Student: The target is a gamma-glutamylcyclotransferase AIG2-like domain-containing protein from Oceanithermus.

Target sequence: MEVAGVFAYGSLLPGERYHAVARRAGLLRRTPARLEGHRLYALPAGYPAAVPGAGAVEGELFEFRDLEAALRVLDRFEAADGLYRRVVVRVKTPAGVRRAWAYLAEAAAVARRGGVPWPSGRWRGRRA

Starting nanobody, numbered sequentially along the chain: QVQLVESGGGMVQPGGSLRLSCAASGFTFSKYDMSWVRRAPGKGPEWVSTIIVLFNIASYAESVEGRFTISRDNAKNTLYLQMNSLKPEDTALYYCAKDREPGGPSEIDYWGQGTQVTVSS

Predicted structure:
Amino acid sequence: MEVAGVFAYGSLLPGERYHAVARRAGLLRRTPARLEGHRLYALPAGYPAAVPGAGAVEGELFEFRDLEAALRVLDRFEAADGLYRRVVVRVKTPAGVRRAWAYLAEAAAVARRGGVPWPSGRWRGRRA
Amino acid sequence: QVQLVESGGGMVQPGGSLRLSCAASGFTFSKYDMSWVRRAPGKGPEWVSTIIVLFNIASYAESVEGRFTISRDNAKNTLYLQMNSLKPEDTALYYCAKDREPGGPSEIDYWGQGTQVTVSS
Repeated sequence: MEVAGVFAYGSLLPGERYHAVARRAGLLRRTPARLEGHRLYALPAGYPAAVPGAGAVEGELFEFRDLEAALRVLDRFEAADGLYRRVVVRVKTPAGVRRAWAYLAEAAAVARRGGVPWPSGRWRGRRA
Repeated sequence: QVQLVESGGGMVQPGGSLRLSCAASGFTFSKYDMSWVRRAPGKGPEWVSTIIVLFNIASYAESVEGRFTISRDNAKNTLYLQMNSLKPEDTALYYCAKDREPGGPSEIDYWGQGTQVTVSS
């Protein structure tokens, strides 16, 4: 079963602080996508974390020129926090369901970081 | 003691240019991501741009991409923002902010006093 790319829902999204990291990783194409069965939290440090649970998270499917090379770049970036684990998920796109990597957190870790539910499930377009 | 001092603001006509500077002290400047944030009248803070130590690259808000360029001079402990093709919507108090370092949590820790940019006819 082919993994199409990476599901982005936070700081890697266009217009967000770290989108340039996705471009550095060889970002080729972006498609609107929705991750069901997950909840979004806002962390006090100003970035989100998605956790398995009732709900949905809005984001984008990122496809790359070379997915393995992109994952090495993104893994370096995400390792700085220590909160996330990379897992394969299923995301809904306008063209159907696709498999994607996602950087997700555990509920206990989000709670320790003081995470607050973000019910819309949509990080992009918020104003602070 | 962390200190960030912004300068270079002023009044310009639409389509004009300005270059903002931020003098930094009290920390190892080269180790930290640095950001520009702005606050328009009656609004909360809006992220503008970040220069990222990892890979030495920059990110921009959609509203400024293609018009603004963030840069840094680590030898001078100075952050810059070149602002071209300015619009009235860019009118704001612009702050330099210390962002995150490699291996640490992402957080804007400190803000300067700001420098005013006013774009009007």

Tutor: Nothing here is measured; every structure and outcome is a computed prediction.

Student: If the starting binder, our first reference, acquires S59T/G103N, which direction would binding move?

Tutor: Sharply downward, the predictions say. Ser59 in CDR2 hydrogen-bonds to the backbone of target Arg17 and Ala20, while Gly103 in CDR3 grazes target Ala80. The variant cannot be placed reliably on the target. Threonine keeps a hydroxyl, but its extra methyl may crowd that close approach; losing glycine's flexibility could also matter.

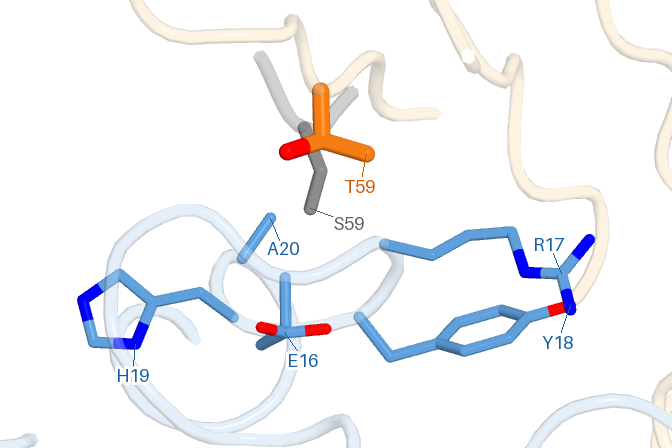
S59T beside target Glu16 to Ala20, with the old side chain gray, the new one orange and the target residues blue. Only one of the repeated predictions is pictured each time, with dashes for its possible hydrogen bonds; the text goes by what most predictions agree on, which may be fewer bonds.

Student: Quick sanity check on I57F/A58I: gain, loss, or wash?

Tutor: A large predicted loss. In CDR2, Ile57 rests against target Ala20, Val21 and Arg24, and Ala58 just reaches target Ala20. With both enlarged, no convincing complex emerges, perhaps because there is little room against this helix.

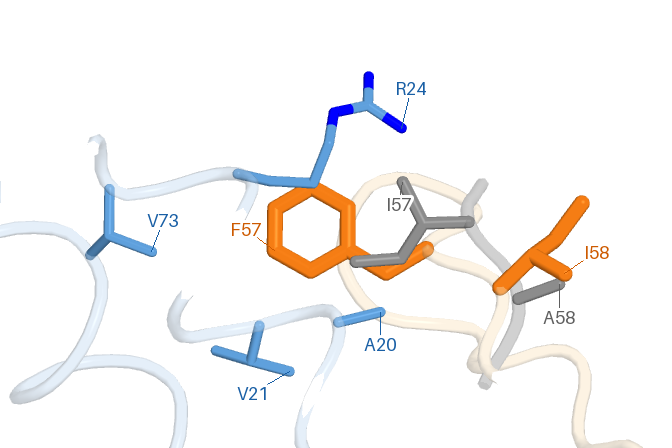
I57F/A58I near target Ala20, Val21, Arg24 and Val73.

Student: Characterise the binding outcome of I57T.

Tutor: Predicted binding is essentially unchanged, so the reference stays. The smaller threonine keeps target Ala20 but gives up Val21 and Arg24. Elsewhere, binder Trp47 meets target Gly15, binder Pro105 meets target Tyr18, and binder Thr50 hydrogen-bonds to target Arg17, which loses contact with binder Ile108. These gains and losses may cancel.

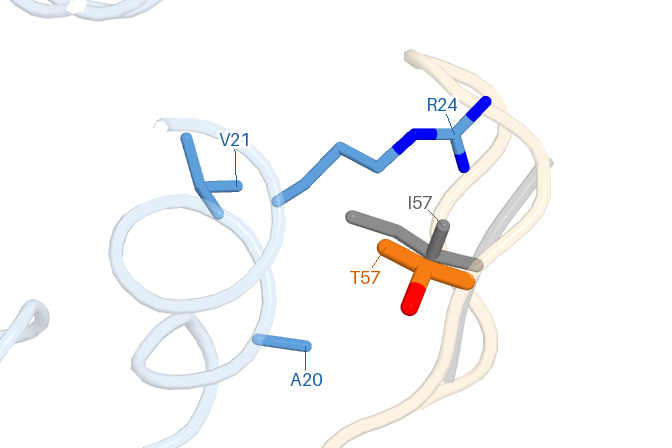
I57T beside target Ala20, Val21 and Arg24.

Student: Were the binder to carry I52V, how would it fare?

Tutor: It is predicted to do worse than the reference. Both side chains at this CDR2 position touch target Tyr18, so the contacts alone don't explain the drop. Valine, one carbon smaller, may fill the space less snugly.

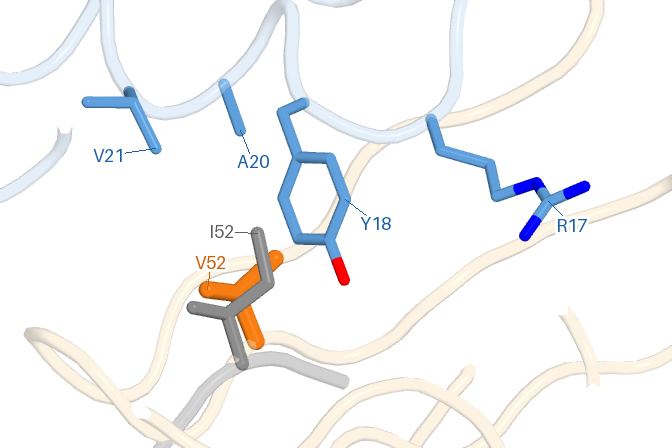
I52V near target Arg17, Tyr18, Ala20 and Val21.

Student: Suppose the reference acquires D33I. Which way would binding move?

Tutor: Downward, in the prediction. Asp33 in CDR1 hydrogen-bonds to target Tyr18, and with isoleucine the binder's placement becomes uncertain. A hydrocarbon side chain cannot accept that bond, which suggests this spot needs a polar partner.

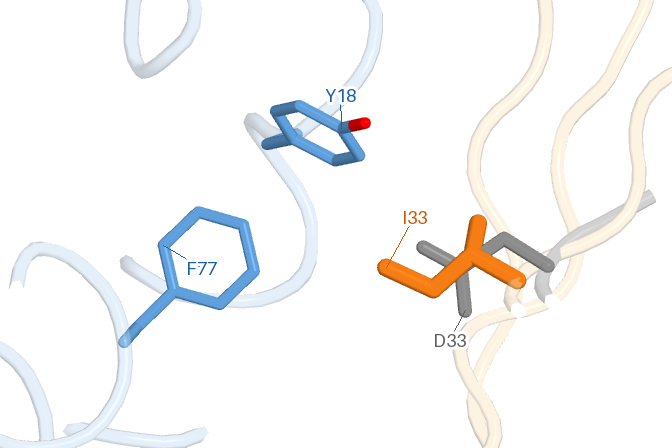
D33I beside target Tyr18 and Phe77.

Student: Is I52L/R100Q a gain, a loss, or a wash?

Tutor: A computed loss. Binder Ile52 lies against target Tyr18, whereas Arg100 in CDR3 has no consistent partner. The variant has no dependable pose. Given the valine result, I suspect isoleucine's shape matters, though the two substitutions aren't separated.

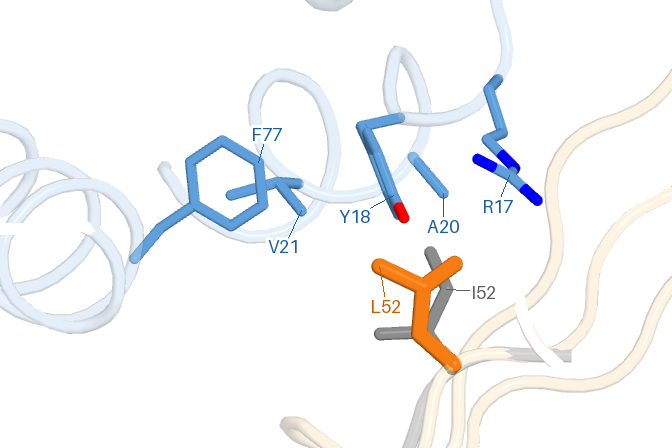
I52L among target Arg17, Tyr18, Ala20, Val21 and Phe77.

Student: How would you characterise the outcome of T50Y/R100N?

Tutor: Severely impaired binding is predicted. Thr50 in CDR2 sits against target Arg17, and binder Arg100 has no steady contact to lose. No clear binding arrangement survives. Tyrosine's ring may be too bulky beside Arg17, but an effect of the asparagine on CDR3 is also possible.

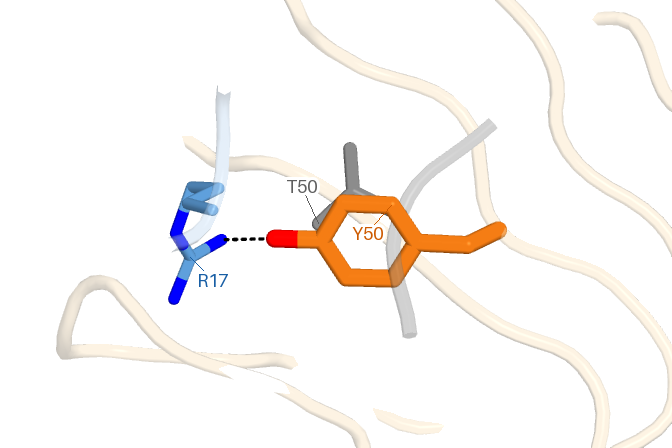
T50Y beside target Arg17.

Student: How would a binder carrying D99E/G104Q fare?

Tutor: Better than the reference, by prediction, so it becomes the new reference. In CDR3, Glu99 keeps aspartate's salt bridge to target Arg17 with a longer reach, and position 104 trades a faint touch on target Ala80 for one on Ala45. Binder Arg100 now lies against target Ala45 and hydrogen-bonds to its backbone, while binder Ile108 leaves Arg17. The loop may be better seated, but neither substitution can be credited alone.

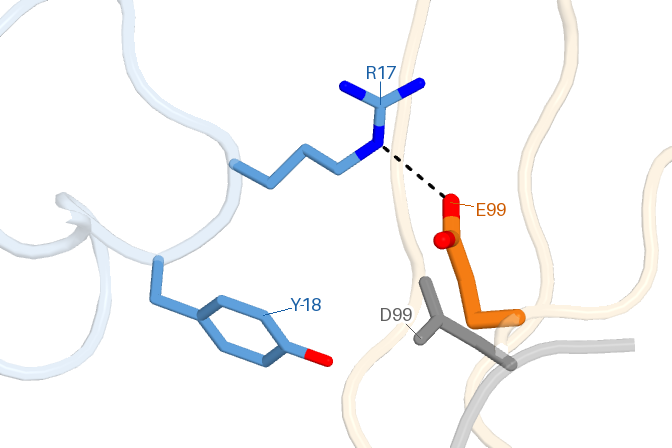
D99E beside target Arg17 and Tyr18.

Student: If that reference acquires E99I, where does binding go?

Tutor: Upward, as modelled, and the substitution is carried forward. The salt bridge to target Arg17 gives way to packing against it, which arginine's hydrocarbon stem and flat face allow. The pose also shifts: framework Val37 and Pro45 reach target Ala128, and binder Gln104 meets target Asp81, although binder Arg100 loses its bond to target Ala45. The new fit may outweigh the lost charge pair.

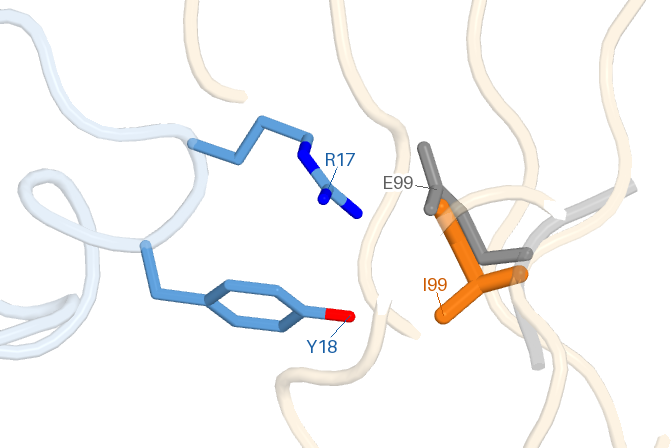
E99I beside target Arg17 and Tyr18.

Student: Quick check on S106A/E107D: gain, loss, or wash?

Tutor: A predicted gain, making this the reference. In CDR3, Ala106, like serine, bonds through its backbone to target Arg17 and touches Ala45 and Tyr47. Binder Asp107 keeps glutamate's backbone-to-backbone bond and packing with target Ala45 but loses Gly46. Binder Pro105 gains contact with target Tyr47. Since these hydrogen bonds use the main chain, smaller side chains may let the loop settle without breaking them.

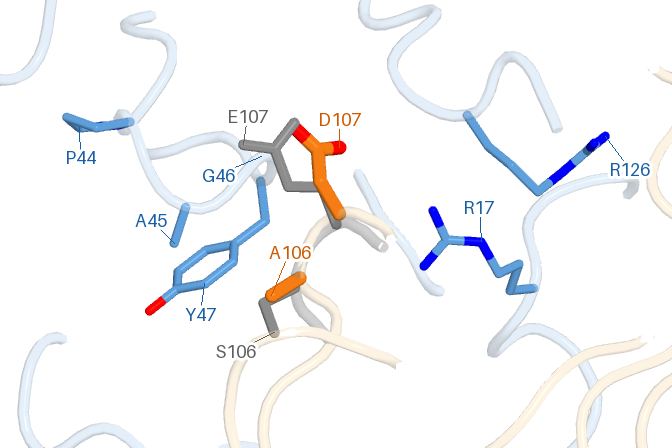
S106A/E107D near target Arg17, Pro44, Ala45, Gly46 and Tyr47.

Student: Characterise what A58V/P105L does to binding.

Tutor: It is predicted to impair it greatly. Binder Ala58 only brushes target Ala20, but binder Pro105 nestles among target Ser11, Tyr18, Tyr47 and Phe77. The variant's position is unresolved. Proline's compact ring may both fit that site and shape CDR3, although enlarging position 58 also features in an earlier large loss.

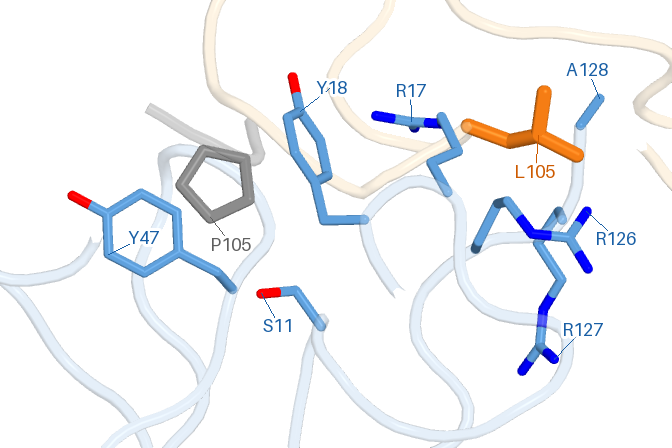
P105L, with the variant laid onto the reference's pose, near target Ser11, Arg17, Tyr18 and Tyr47.

Student: Were the binder to carry L54R/S59A, how would it compare?

Tutor: It is expected to be far worse than the reference. Leu54 in CDR2 leans on target Arg76 and Phe77; arginine hydrogen-bonds to both and still packs against Phe77. Binder Phe55 also gains target Val21 and Phe77. However, binder Ala59 lacks the hydroxyl that bonded to the backbone of target Arg17 and Ala20, and binder Ala106 loses target Tyr47. Losing serine's bonds is a plausible cause, though arginine may contribute.

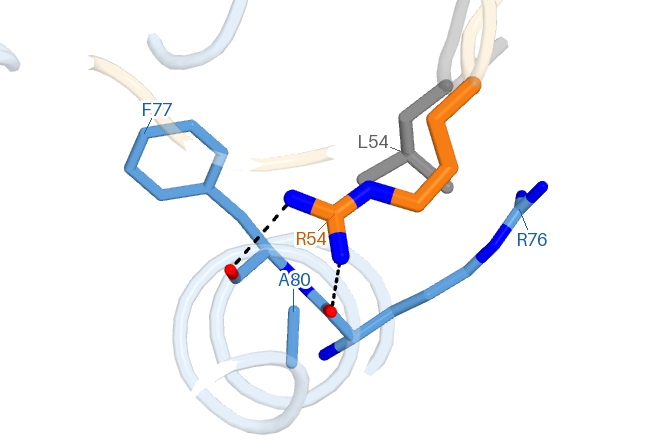
L54R beside target Arg76, Phe77 and Ala80.

Student: With R100P/Q104D added to the reference, which direction would binding move?

Tutor: Steeply downward, by prediction. Binder Arg100 now bonds to the backbone of target Pro44 and touches Ala45. Binder Gln104 bonds through its backbone to target Tyr18, hydrogen-bonds to Tyr47, and lies against Tyr47 and Asp81. The variant yields no trustworthy pose. Proline cannot replace arginine's bond, and aspartate may be repelled by target Asp81; either could be responsible.

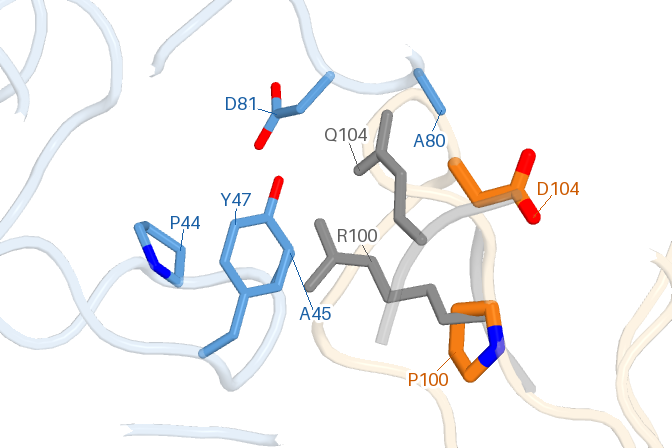
R100P/Q104D, with the variant laid onto the reference's pose, near target Pro44, Ala45, Tyr47, Ala80 and Asp81.

Student: And Q104F: gain, loss, or wash?

Tutor: A modelled loss. Phenylalanine covers target Tyr47, Ala80 and Asp81, but the hydrogen bonds to Tyr18 and Tyr47 disappear, and binder Pro105 and Ala106 both lose Tyr47. Hydrophobic bulk seems a poor replacement for glutamine's polar anchoring.

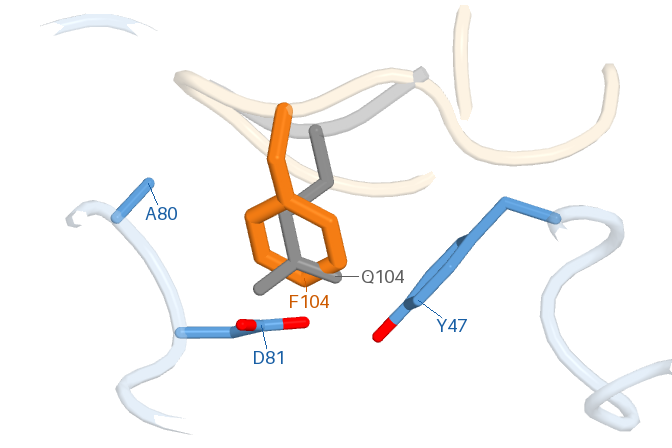
Q104F beside target Tyr47, Ala80 and Asp81.

Student: Characterise the binding outcome of I99F/R100M.

Tutor: Predicted binding is much weaker. Binder Ile99 by now only skims target Arg17 and Tyr18, and phenylalanine presses against both. But binder Met100 keeps neither arginine's bond to target Pro44 nor its contact with Ala45, and binder Ala106 loses target Tyr47. The ring may displace the loop, the missing arginine may loosen it, or both.

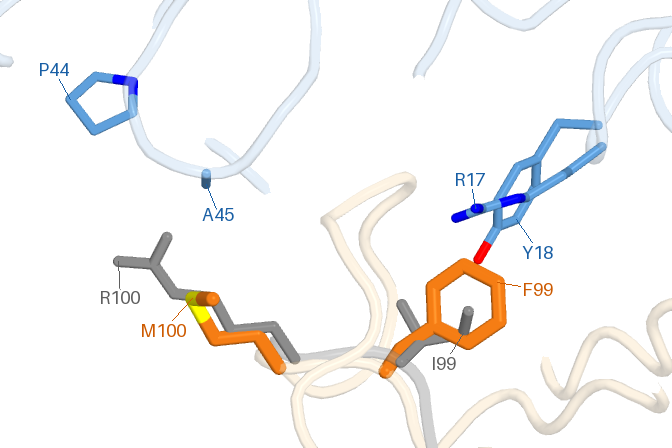
I99F/R100M near target Arg17, Tyr18, Pro44 and Ala45.

Student: Which design comes out best overall?

Tutor: The one carrying D99I/G104Q/S106A/E107D relative to the start. It is predicted to bind far better, with a confidently modelled interface.

Its sequence: QVQLVESGGGMVQPGGSLRLSCAASGFTFSKYDMSWVRRAPGKGPEWVSTIIVLFNIASYAESVEGRFTISRDNAKNTLYLQMNSLKPEDTALYYCAKIREPGQPADIDYWGQGTQVTVSS

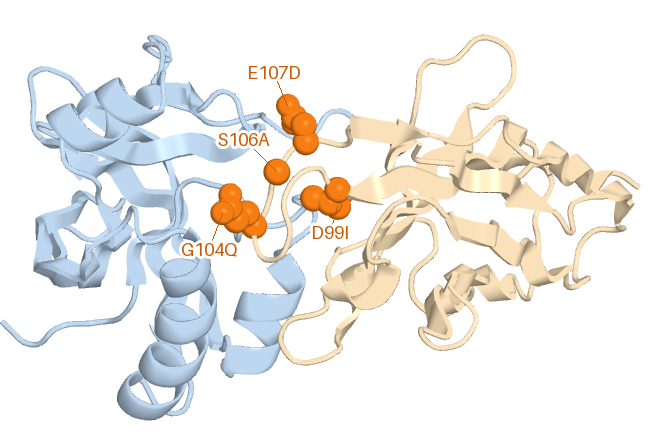
The whole final complex, with the target pale blue, the binder pale orange and side chains that differ from the start as orange spheres.

Student: So what does this target want from a binder?

Tutor: The predictions favor a close fit around target Arg17 and Tyr18, with binder Asp33 accepting a hydrogen bond, Ile52 supplying branched packing and a small Ser59 bonding to the target backbone. Hydrophobic binder residues Leu54, Phe55 and Ile57 cover the nearby helices, though position 57 tolerates threonine. From the framework, Val37 and Trp47 meet target Ala128, and Glu65 pairs with target Arg23.

In CDR3, they favor isoleucine over an acid at 99, hydrogen-bonding Arg100 and Gln104, compact Pro105, and short side chains at 106 and 107, where the backbone does the bonding. They disfavor hydrophobic replacements at 33 and 104 and a smaller side chain at 52. On the less certain evidence of paired substitutions, they also argue against extra bulk at 50, 57, 58 or 99, and against replacing Ser59, Arg100 or Pro105.